# Mutating a minibinder against holo-[acyl-carrier-protein] synthase

The binder covered a mostly helical surface of holo-[acyl-carrier-protein] synthase from Bifidobacteriaceae, where methionine, leucine and tryptophan side chains lay among charged and polar ones. Nothing here was measured: the structures were computed, and every statement about binding came from a prediction of the interface.

Target sequence: MILGLGHDVVDVAAFADQLAMPGTAMRRLFSARELRQAESRAAARHDDVAVHLAARWAAKESVLKAWCAALGGAPSPYTLDDFPWSAVETIDDTRGVPRIVLGADVEETLAGSLGQPAHSLHWSVSVSHDGPVASAVVVLEG

Starting binder, 92 residues: VTLADLRRLSLAELDEKYFGGYFERYARRHLDPSASYDEQILAFARYLTSDSGSFPFFRLEKADYRREKGLRDEDLTDEDYYRIFLRQIEAQ

A model of the two together, with the target as the first chain:
């Protein structure tokens, strides 16, 4: 059963500008392996790391939206200030297919917030970028 | 860096020096062009930290400030927004 759907669109140029600001804290939004994979993708495709991070940011935002939708007005366990962005990962598998991976504490919190066992909750994600835009769509199923 | 130091710069110079033109490209249309320099700086600071925009860098600075001070979002004053803005500049 679909519990929630999330969609987000990111202006790649605006994201890249924020990423390039001196002293940026934006790397804190991403896990080390997300940063490594984004850099690897940029190198392999001869493009800017910012587009790959923007796609992952769109995915993180989409996860939050899908989670809020699944809550259906129930209290969120996080405020926007303390949402664990770096523990909500978008990771490419060995075939380059993106997957949502939650840190263990975040996964437990998700299950508790929805009153469902963690093993019954499944994420699906699709990311895309074209020209000025990166986007992601996320589905939470239970 | 102090607010008095920043007032030595025009908004365009401040934008170019510390934000790489970000104000002009993404924020100017949300500001009142007839407002004073200080009012425009405050409006810019509020816009950059708003939840309605996709500005995660600036949201992180606001979140850190609020946590350190034990403040809710609704408790922030104009002075708090100026301090958050200065932190973002000094982080550079």
């Amino acid at each position: 059963m679909i519990l929630g759907l999330g969609h987000d669109v990111v202006d790649v140029a605006a994201f890249a500008d924020q990423l390039a600001m001196p002293g940026t804290a934006m790397r804190r939004l991403f896990s080390a392996r997300e940063l490594r994979q984004a850099e690897s993708r940029a190198a392999a495709r001869h493009d800017d790391v910012a587009v790959h991070l923007a796609a992952r940011w769109a995915a993180k935002e989409s996860v939050l939206k899908a989670w809020c939708a699944a809550l259906g007005g129930a209290p969120s366990p996080y405020t926007l200030d303390d949402f664990p962005w770096s523990a909500v990962e978008t990771i490419d598998d060995t075939r380059g297919v993106p997957r949502i991976v939650l840190g263990a504490d975040v996964e437990e919190t998700l299950a508790g917030s929805l009153g469902q066992p963690a093993h019954s909750l499944h994420w699906s994600v699709s990311v895309s970028h074209d020209g000025p835009v990166a986007s992601a769509v996320v589905v939470l199923e239970g | 860096v102090t607010l008095a130091d920043l007032r030595r710069l025009s908004l365009a110079e401040l934008d170019e020096k510390y934000f790489g033109g970000y104000f002009e490209r993404y924020a100017r249309r949300h500001l009142d062009p007839s407002a004073s320099y200080d009012e425009q700086i405050l409006a810019f600071a509020r816009y950059l930290t708003s939840d309605s925009g996709s500005f995660p860098f600036f949201r992180l600075e606001k979140a850190d400030y609020r946590r350190e001070k034990g403040l809710r979002d609704e408790d922030l004053t104009d002075e708090d927004y100026y301090r958050i803005f200065l932190r973002q500049i000094e982080a550079q």

At the outset, the binder's fifth helix laid Pro56, Phe57 and Leu60 against a hydrophobic patch formed by the target's Met21, Ala25, Met26, Leu29 and Trp57. Its third helix touched the target around Asp17 and Gln18. Each step was made on, and compared with, the best design so far, called the parent sequence.

## Step 1: Y26F, D51L, F57L and A91R

This combination was predicted to bind more tightly and became the parent sequence. The pose shifted, and the binder's Tyr22 and new Phe26 let go of the target around Asp17. Leu57 kept the old phenylalanine's contacts with the target's Met21 and Met26, added Ala25, and made a backbone hydrogen bond to Gln18. Leu51 only grazed the surface, and Arg91 had no steady partner. The smaller leucine may have seated the helix better, though the mutations were not separated.

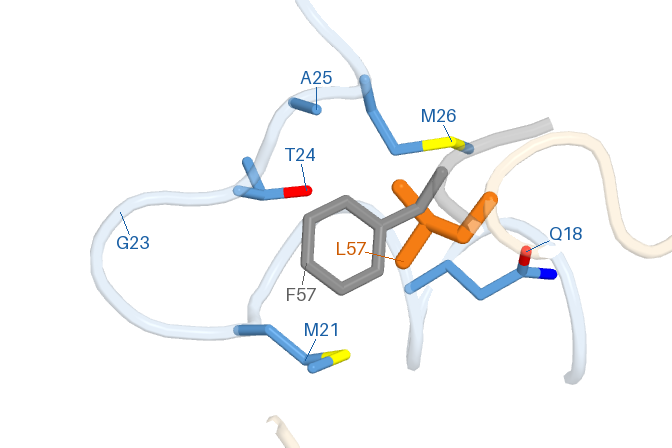
F57L by the target's Gln18, Met21, Ala25 and Met26, with the old side chain gray, the new one orange and target residues blue. In every panel, a dashed line is a polar contact in that particular model; the text follows the consensus of the predictions, so the two can differ.

## Step 2: T49D, L51K, S54G and R67K

A predicted loss followed, and the parent sequence stayed. The binder's Ser54 had hydrogen-bonded to the target's Asp11 backbone and Gln18, whereas glycine merely brushed Gln18. Asp49, Lys51 and Lys67 found no steady partners. A looser loop at binder position 54 is one plausible cause.

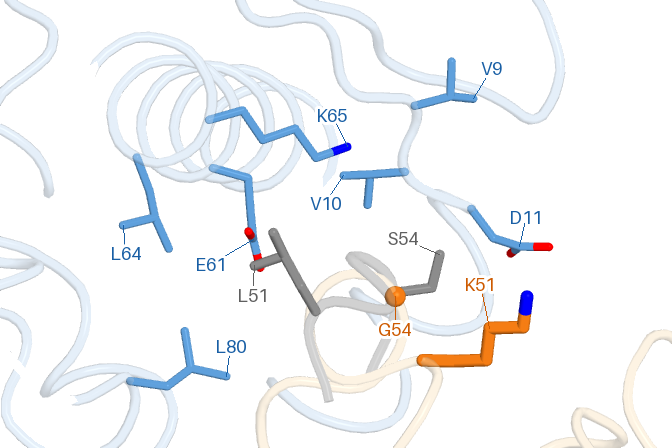
S54G and L51K near the target's Asp11, Glu61 and Leu80.

## Step 3: F55L

On its own, F55L was expected to hurt and was dropped. Leucine packed on the target's Ala14 and Gln18 as phenylalanine had, but the binder's neighbouring Gly53 and Ser54 lost their hydrogen bonds to the target. The ring probably helped hold this loop in place.

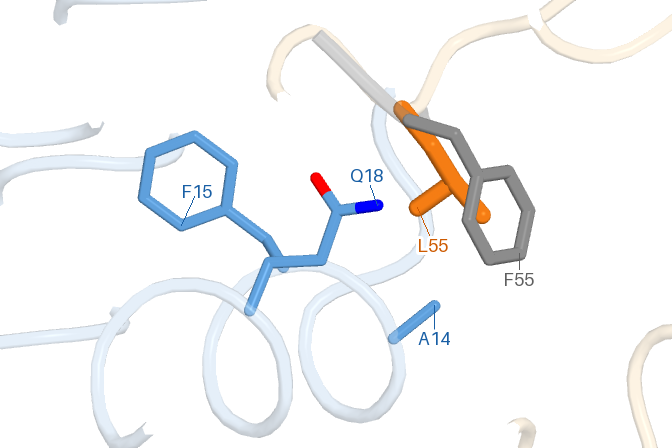
F55L beside the target's Ala14, Phe15 and Gln18.

## Step 4: L51Y, P56K, K62R and D64E

The model made this variant far less likely to bind, and it was discarded. It had no reliable pose, so only the old contacts offered clues. The binder's Pro56 had nestled against the target's Met26, Leu29 and Trp57, an awkward place for a charged lysine. The salt-bridging binder residues Lys62 and Asp64 changed too.

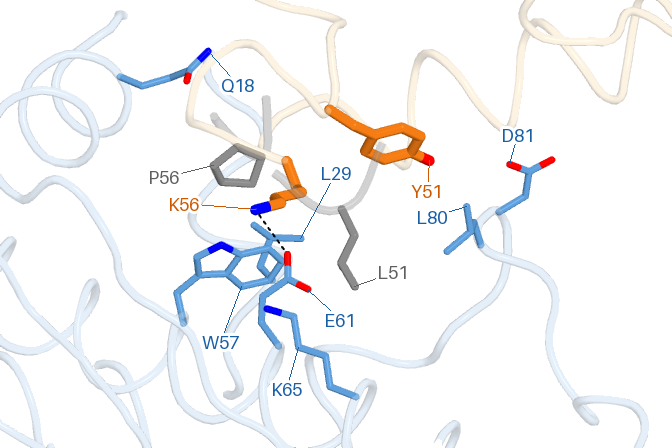
P56K and L51Y with the target's Leu29, Trp57, Glu61 and Leu80.

## Step 5: L57F

Restoring phenylalanine brought a large predicted loss, so leucine stayed. The binder's Leu57 had fitted among the target's Gln18, Met21, Ala25 and Met26, and with the ring back the complex could not be placed with confidence. The starting design had accommodated phenylalanine, so the preference seemed to depend on the other mutations from step 1, perhaps through the shifted pose.

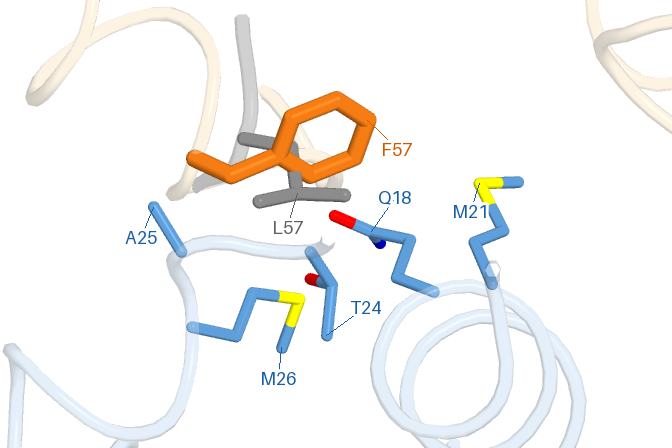
L57F among the target's Gln18, Met21, Ala25 and Met26.

## Step 6: L51F, G53M, R59I and A63K

With these mutations the binder was predicted to bind much more tightly, and all were carried forward. Met53 kept glycine's backbone hydrogen bond to the target's Trp57 and added packing on Trp57, Glu61, Leu80 and Trp85. Ile59 gave up arginine's salt bridge to the target's Glu61 and packed on Leu80 and Asp81. Lys63 lay against that aspartate, as alanine had, while Phe51 stayed marginal.

Elsewhere, the binder's Arg66 gained a salt bridge to the target's Asp82, and Ser54 lost its bond to Asp11. Burying a flexible, nonpolar methionine where there had been no side chain is an attractive explanation, but it was not isolated.

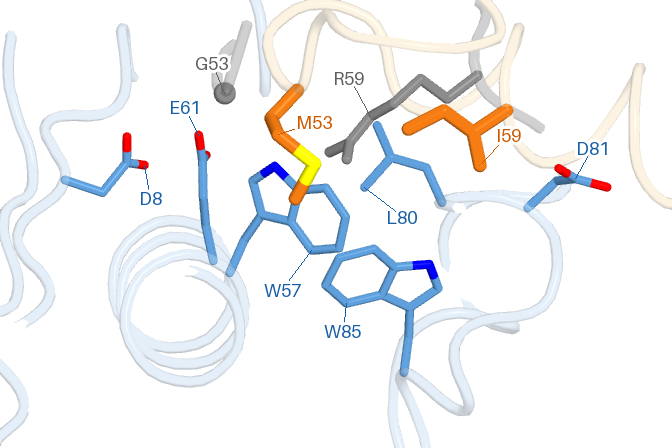
G53M and R59I by the target's Trp57, Glu61, Leu80, Asp81 and Trp85.

## Step 7: A27G, P56F, R87A and I89L

This set was expected to hurt badly and was not kept. No dependable pose emerged. Of the binder residues replaced, only Pro56 had made steady contact, so phenylalanine may have been too bulky for its niche, although glycine could also have destabilized the third helix.

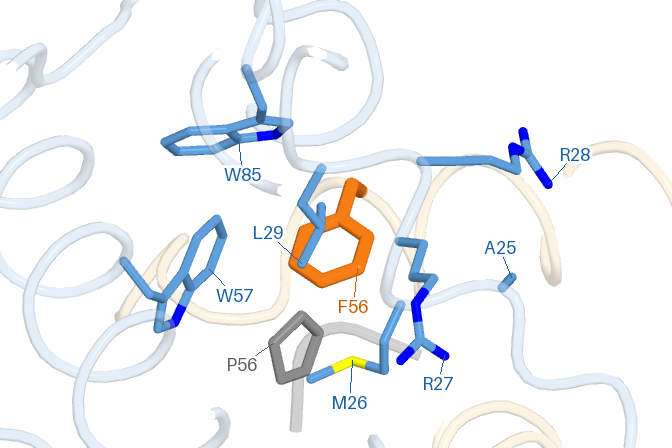
P56F, laid onto the parent's pose, near the target's Met26, Leu29 and Trp57.

## Step 8: F55N, P56E, I59A and L60A

Predicted binding fell sharply, and the parent sequence stood. The binder's Phe55 had packed on the target's Gln18, Pro56 and Leu60 on the patch around Leu29, and Ile59 on Leu80. Making them all polar or small presumably removed too much hydrophobic contact to define a pose.

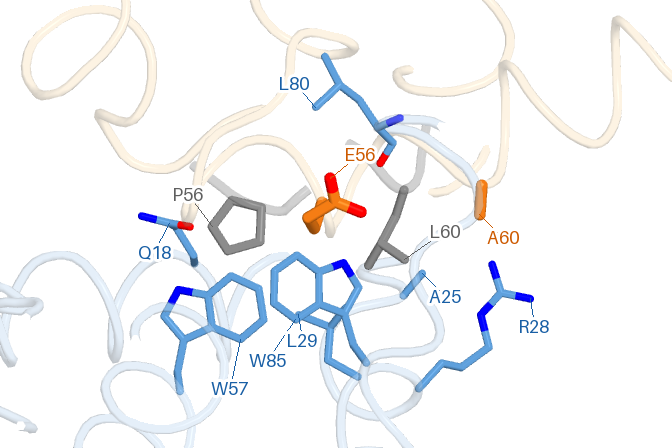
P56E and L60A with the target's Ala25, Leu29 and Trp57.

## Step 9: S50E, S54M, D64P and Q92E

The result was a large predicted loss, and the variant, whose placement was uncertain, was set aside. The binder's Asp64 had formed a salt bridge with the target's Arg28. Proline could not replace that charge and may have distorted the helix, though changing Ser54, whose backbone bonded to the target's Gln18, could also have contributed.

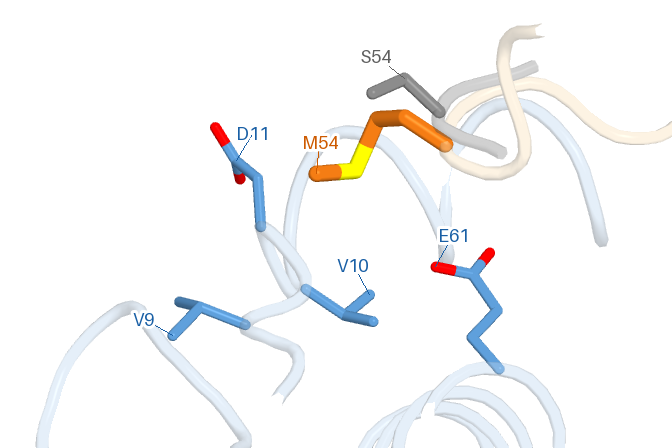
S54M near the target's Val9, Val10, Asp11 and Glu61.

## Step 10: M53F, P56H, K62R and Q92T

This variant was predicted to bind much more weakly and was rejected. It gave no trustworthy pose. Rigid rings had replaced the binder's Met53 and Pro56, both of which packed on the target's Trp57, so crowding there was a possible cause.

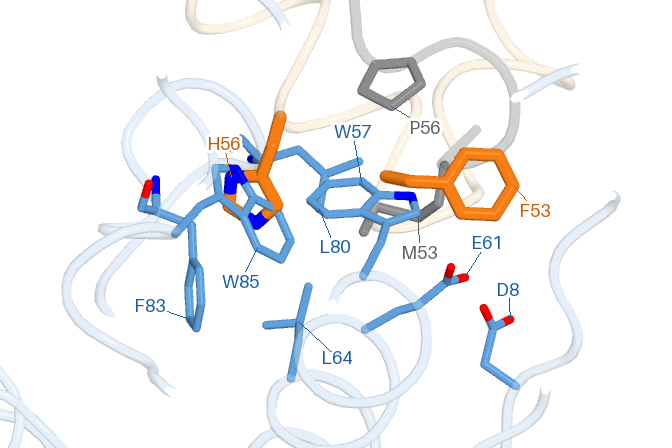
M53F and P56H, laid onto the parent's pose, around the target's Trp57, Leu80 and Trp85.

## Step 11: E24D, P56F, L57F and K62L

By the model, binding became far less likely, and none of these was retained. Adjacent phenylalanines may have overfilled the patch around the target's Met26, and leucine could not make the salt bridge from the binder's Lys62 to the target's Asp81. Without a convincing pose, these effects could not be told apart.

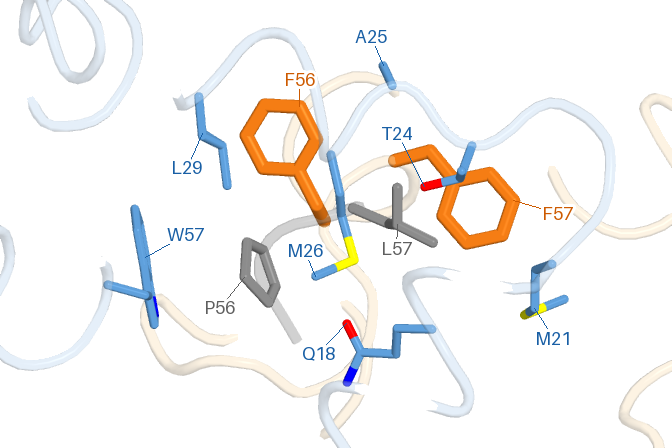
P56F and L57F by the target's Met21, Met26, Leu29 and Trp57.

## Step 12: L60E

This single mutation caused a large predicted loss and was discarded. The binder's Leu60 had rested on the target's Ala25 and Leu29, and with glutamate the model settled on no clear arrangement. Those nonpolar neighbours probably offered nothing to repay the cost of stripping water from a carboxylate.

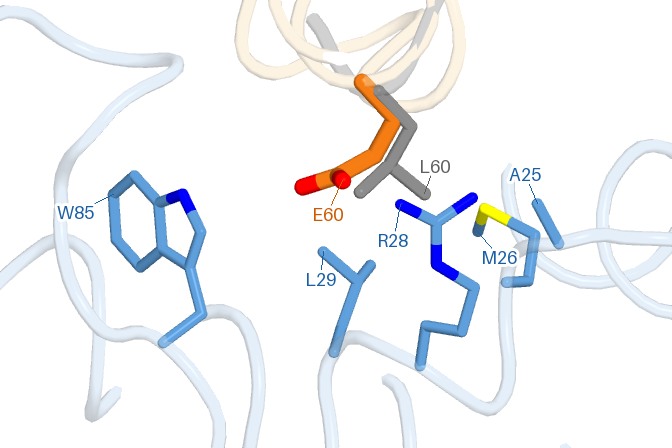
L60E, laid onto the parent's pose, beside the target's Ala25, Arg28 and Leu29.

## Step 13: F51Y

Adding a hydroxyl gave a predicted gain, and Tyr51 entered the parent sequence. Like phenylalanine, it only skimmed the target's Leu80, so its own contacts did not explain the result. Elsewhere, the binder's Leu57 regained its backbone hydrogen bond to the target's Gln18, suggesting a small adjustment in seating.

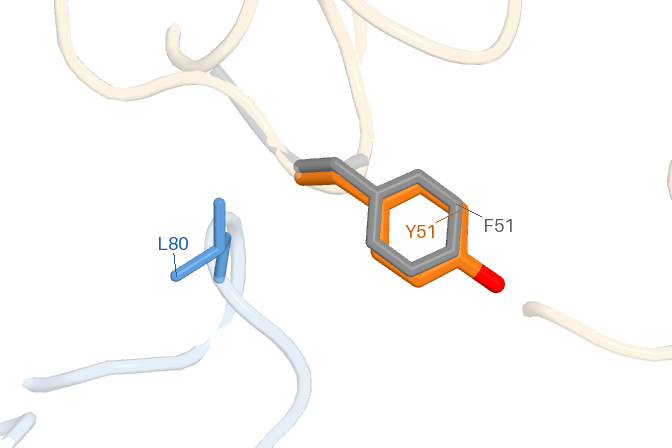
F51Y next to the target's Leu80.

## Step 14: S50N, S52N, L60I and R66K

Together these were expected to hurt, and the parent sequence was unchanged. The binder's Ile60 still packed on the target's Ala25 and Leu29, and the asparagines stayed peripheral, like the serines. Arg66 had bridged the target's Asp81 and Asp82, whereas lysine reached only Asp81. Arginine's broader charged group may suit that acidic pair better.

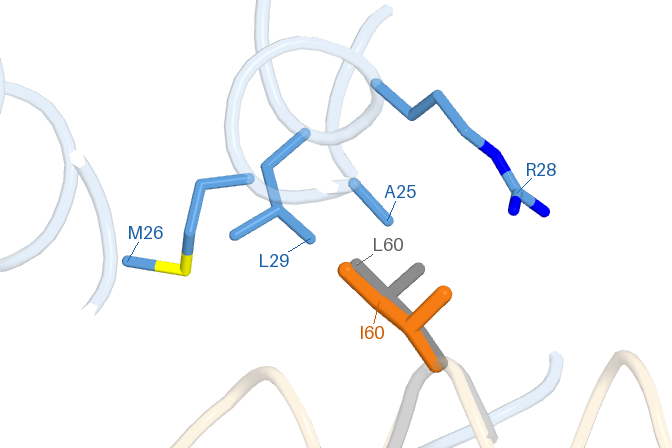
L60I against the target's Ala25, Met26 and Leu29.

## Step 15: S50T, F55Y, L57K and R67Y

The model expected much weaker binding, and the variant was dropped. Its pose was unresolved. The likeliest cause was a charged lysine in place of the binder's Leu57, between the target's Met21 and Met26, although the binder's Phe55, against Gln18, had also changed.

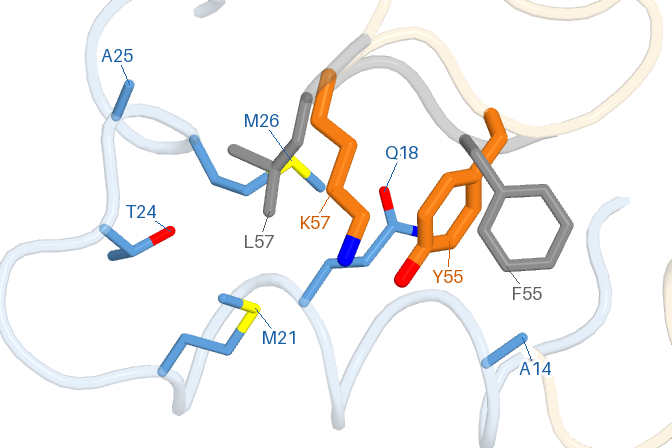
L57K and F55Y, laid onto the parent's pose, near the target's Gln18, Met21 and Met26.

## Step 16: M53G, F55A, P56F and L57F

A steep predicted loss ruled out this set, which had no credible pose. It removed the binder's Met53 packing around the target's Trp57 and its Phe55 packing on Gln18, while adding bulk against Met26. Any of these could have upset the fit.

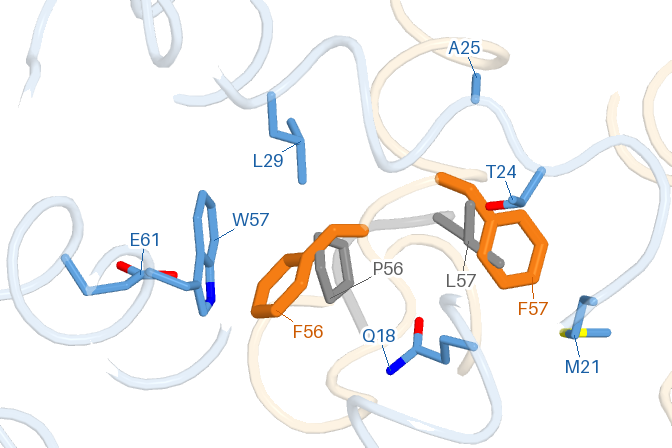
L57F and P56F by the target's Met21, Ala25, Leu29 and Trp57.

## Step 17: I59T, K62Y, R91L and Q92W

This design was far less likely to bind, by the model, and was not adopted. It could not be positioned reliably. The binder's Ile59 and Lys62 had gripped the target's Leu80 and Asp81, where threonine offered less nonpolar surface and tyrosine no charge. The binder's tail, beside the target's Met21, changed as well.

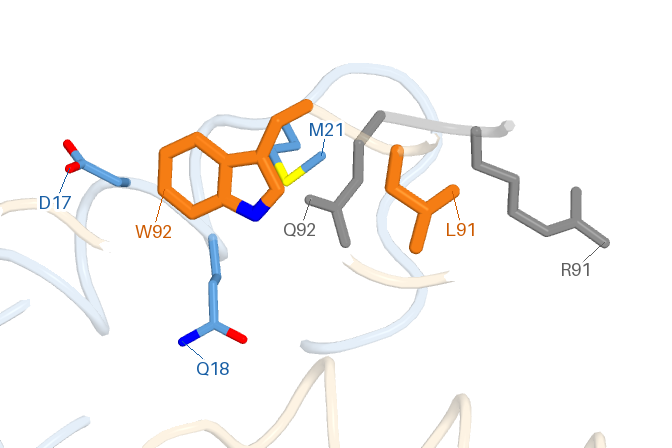
Q92W and R91L near the target's Asp17, Gln18 and Met21.

## Step 18: K62Y

Alone, K62Y was predicted to weaken binding greatly, so lysine stayed. The binder's Lys62 had both packed on the target's Asp81 and formed a salt bridge with it. Losing that charge, or adding a bulky ring, apparently sufficed to unsettle the pose, and could have accounted for step 17.

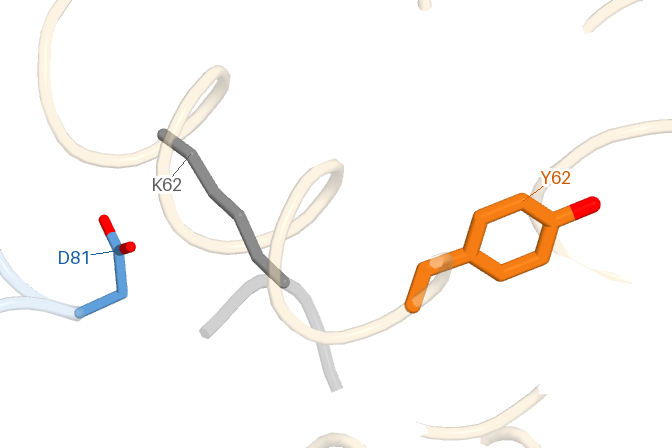
K62Y, laid onto the parent's pose, beside the target's Asp81.

## Step 19: M53G, I59Y, K63R and D64R

These mutations gave a large predicted loss and were rejected. No firm pose was found. Glycine removed the binder's Met53 packing, tyrosine added bulk by the target's Leu80, and arginine at binder position 64 probably turned attraction to the target's Arg28 into repulsion.

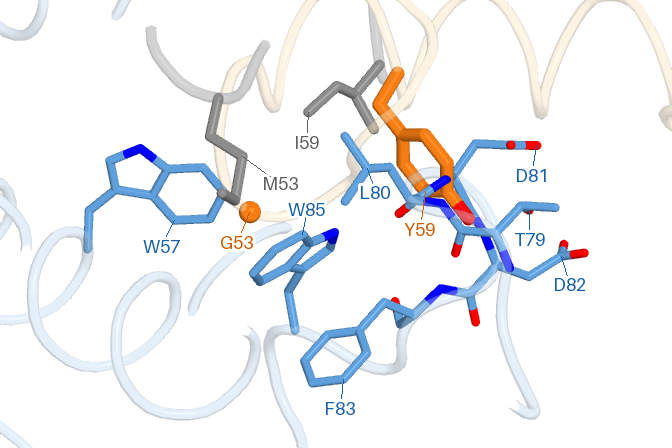
M53G and I59Y, laid onto the parent's pose, by the target's Trp57, Leu80, Asp81 and Trp85.

## The resulting design

The best design came from step 13 and carried Y26F, D51Y, G53M, F57L, R59I, A63K and A91R relative to the start. It had a confidently modelled interface and was predicted to bind much more tightly than the starting binder.

Final sequence: VTLADLRRLSLAELDEKYFGGYFERFARRHLDPSASYDEQILAFARYLTSYSMSFPLFILEKKDYRREKGLRDEDLTDEDYYRIFLRQIERQ

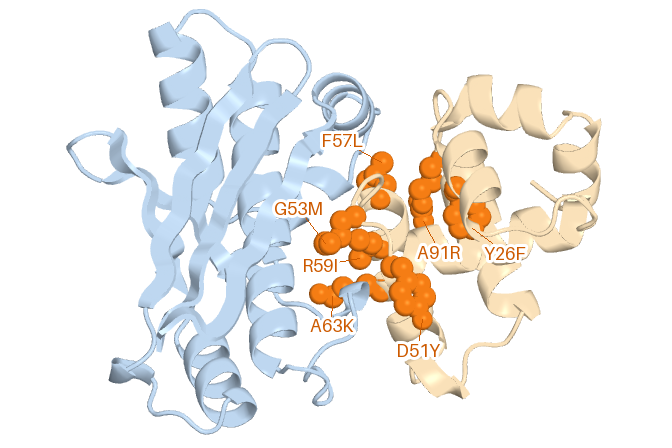
The whole final complex, with the target pale blue, the binder pale orange and side chains that differ from the start as orange spheres.

## What this target wants from a binder

The predictions favored a closely fitted nonpolar core on the binder's fifth helix and the loop before it. Met53 reached the target's Trp57, Leu64, Leu80 and Trp85, Phe55 covered Gln18, and Ile59 met Leu80. The binder's Pro56, Leu57 and Leu60 filled the patch running from the target's Met21 to Leu29. Tyrosine was preferred to phenylalanine at the peripheral binder position 51, for unclear reasons.

Around that core, the predictions favored complementary charges: the binder's Lys62 and Arg66 facing the target's acidic Asp81 and Asp82, and its Asp64 facing Arg28.

Single mutations argued against leucine at binder position 55, phenylalanine at 57 in the evolved interface, glutamate at 60 and tyrosine at 62. Every variant replacing Pro56 or Asp64 also fared much worse, though always alongside other mutations. Overall, the predictions favored keeping charges and extra bulk off the patch around the target's Met26 and Leu29, and preserving the salt bridges at its rim.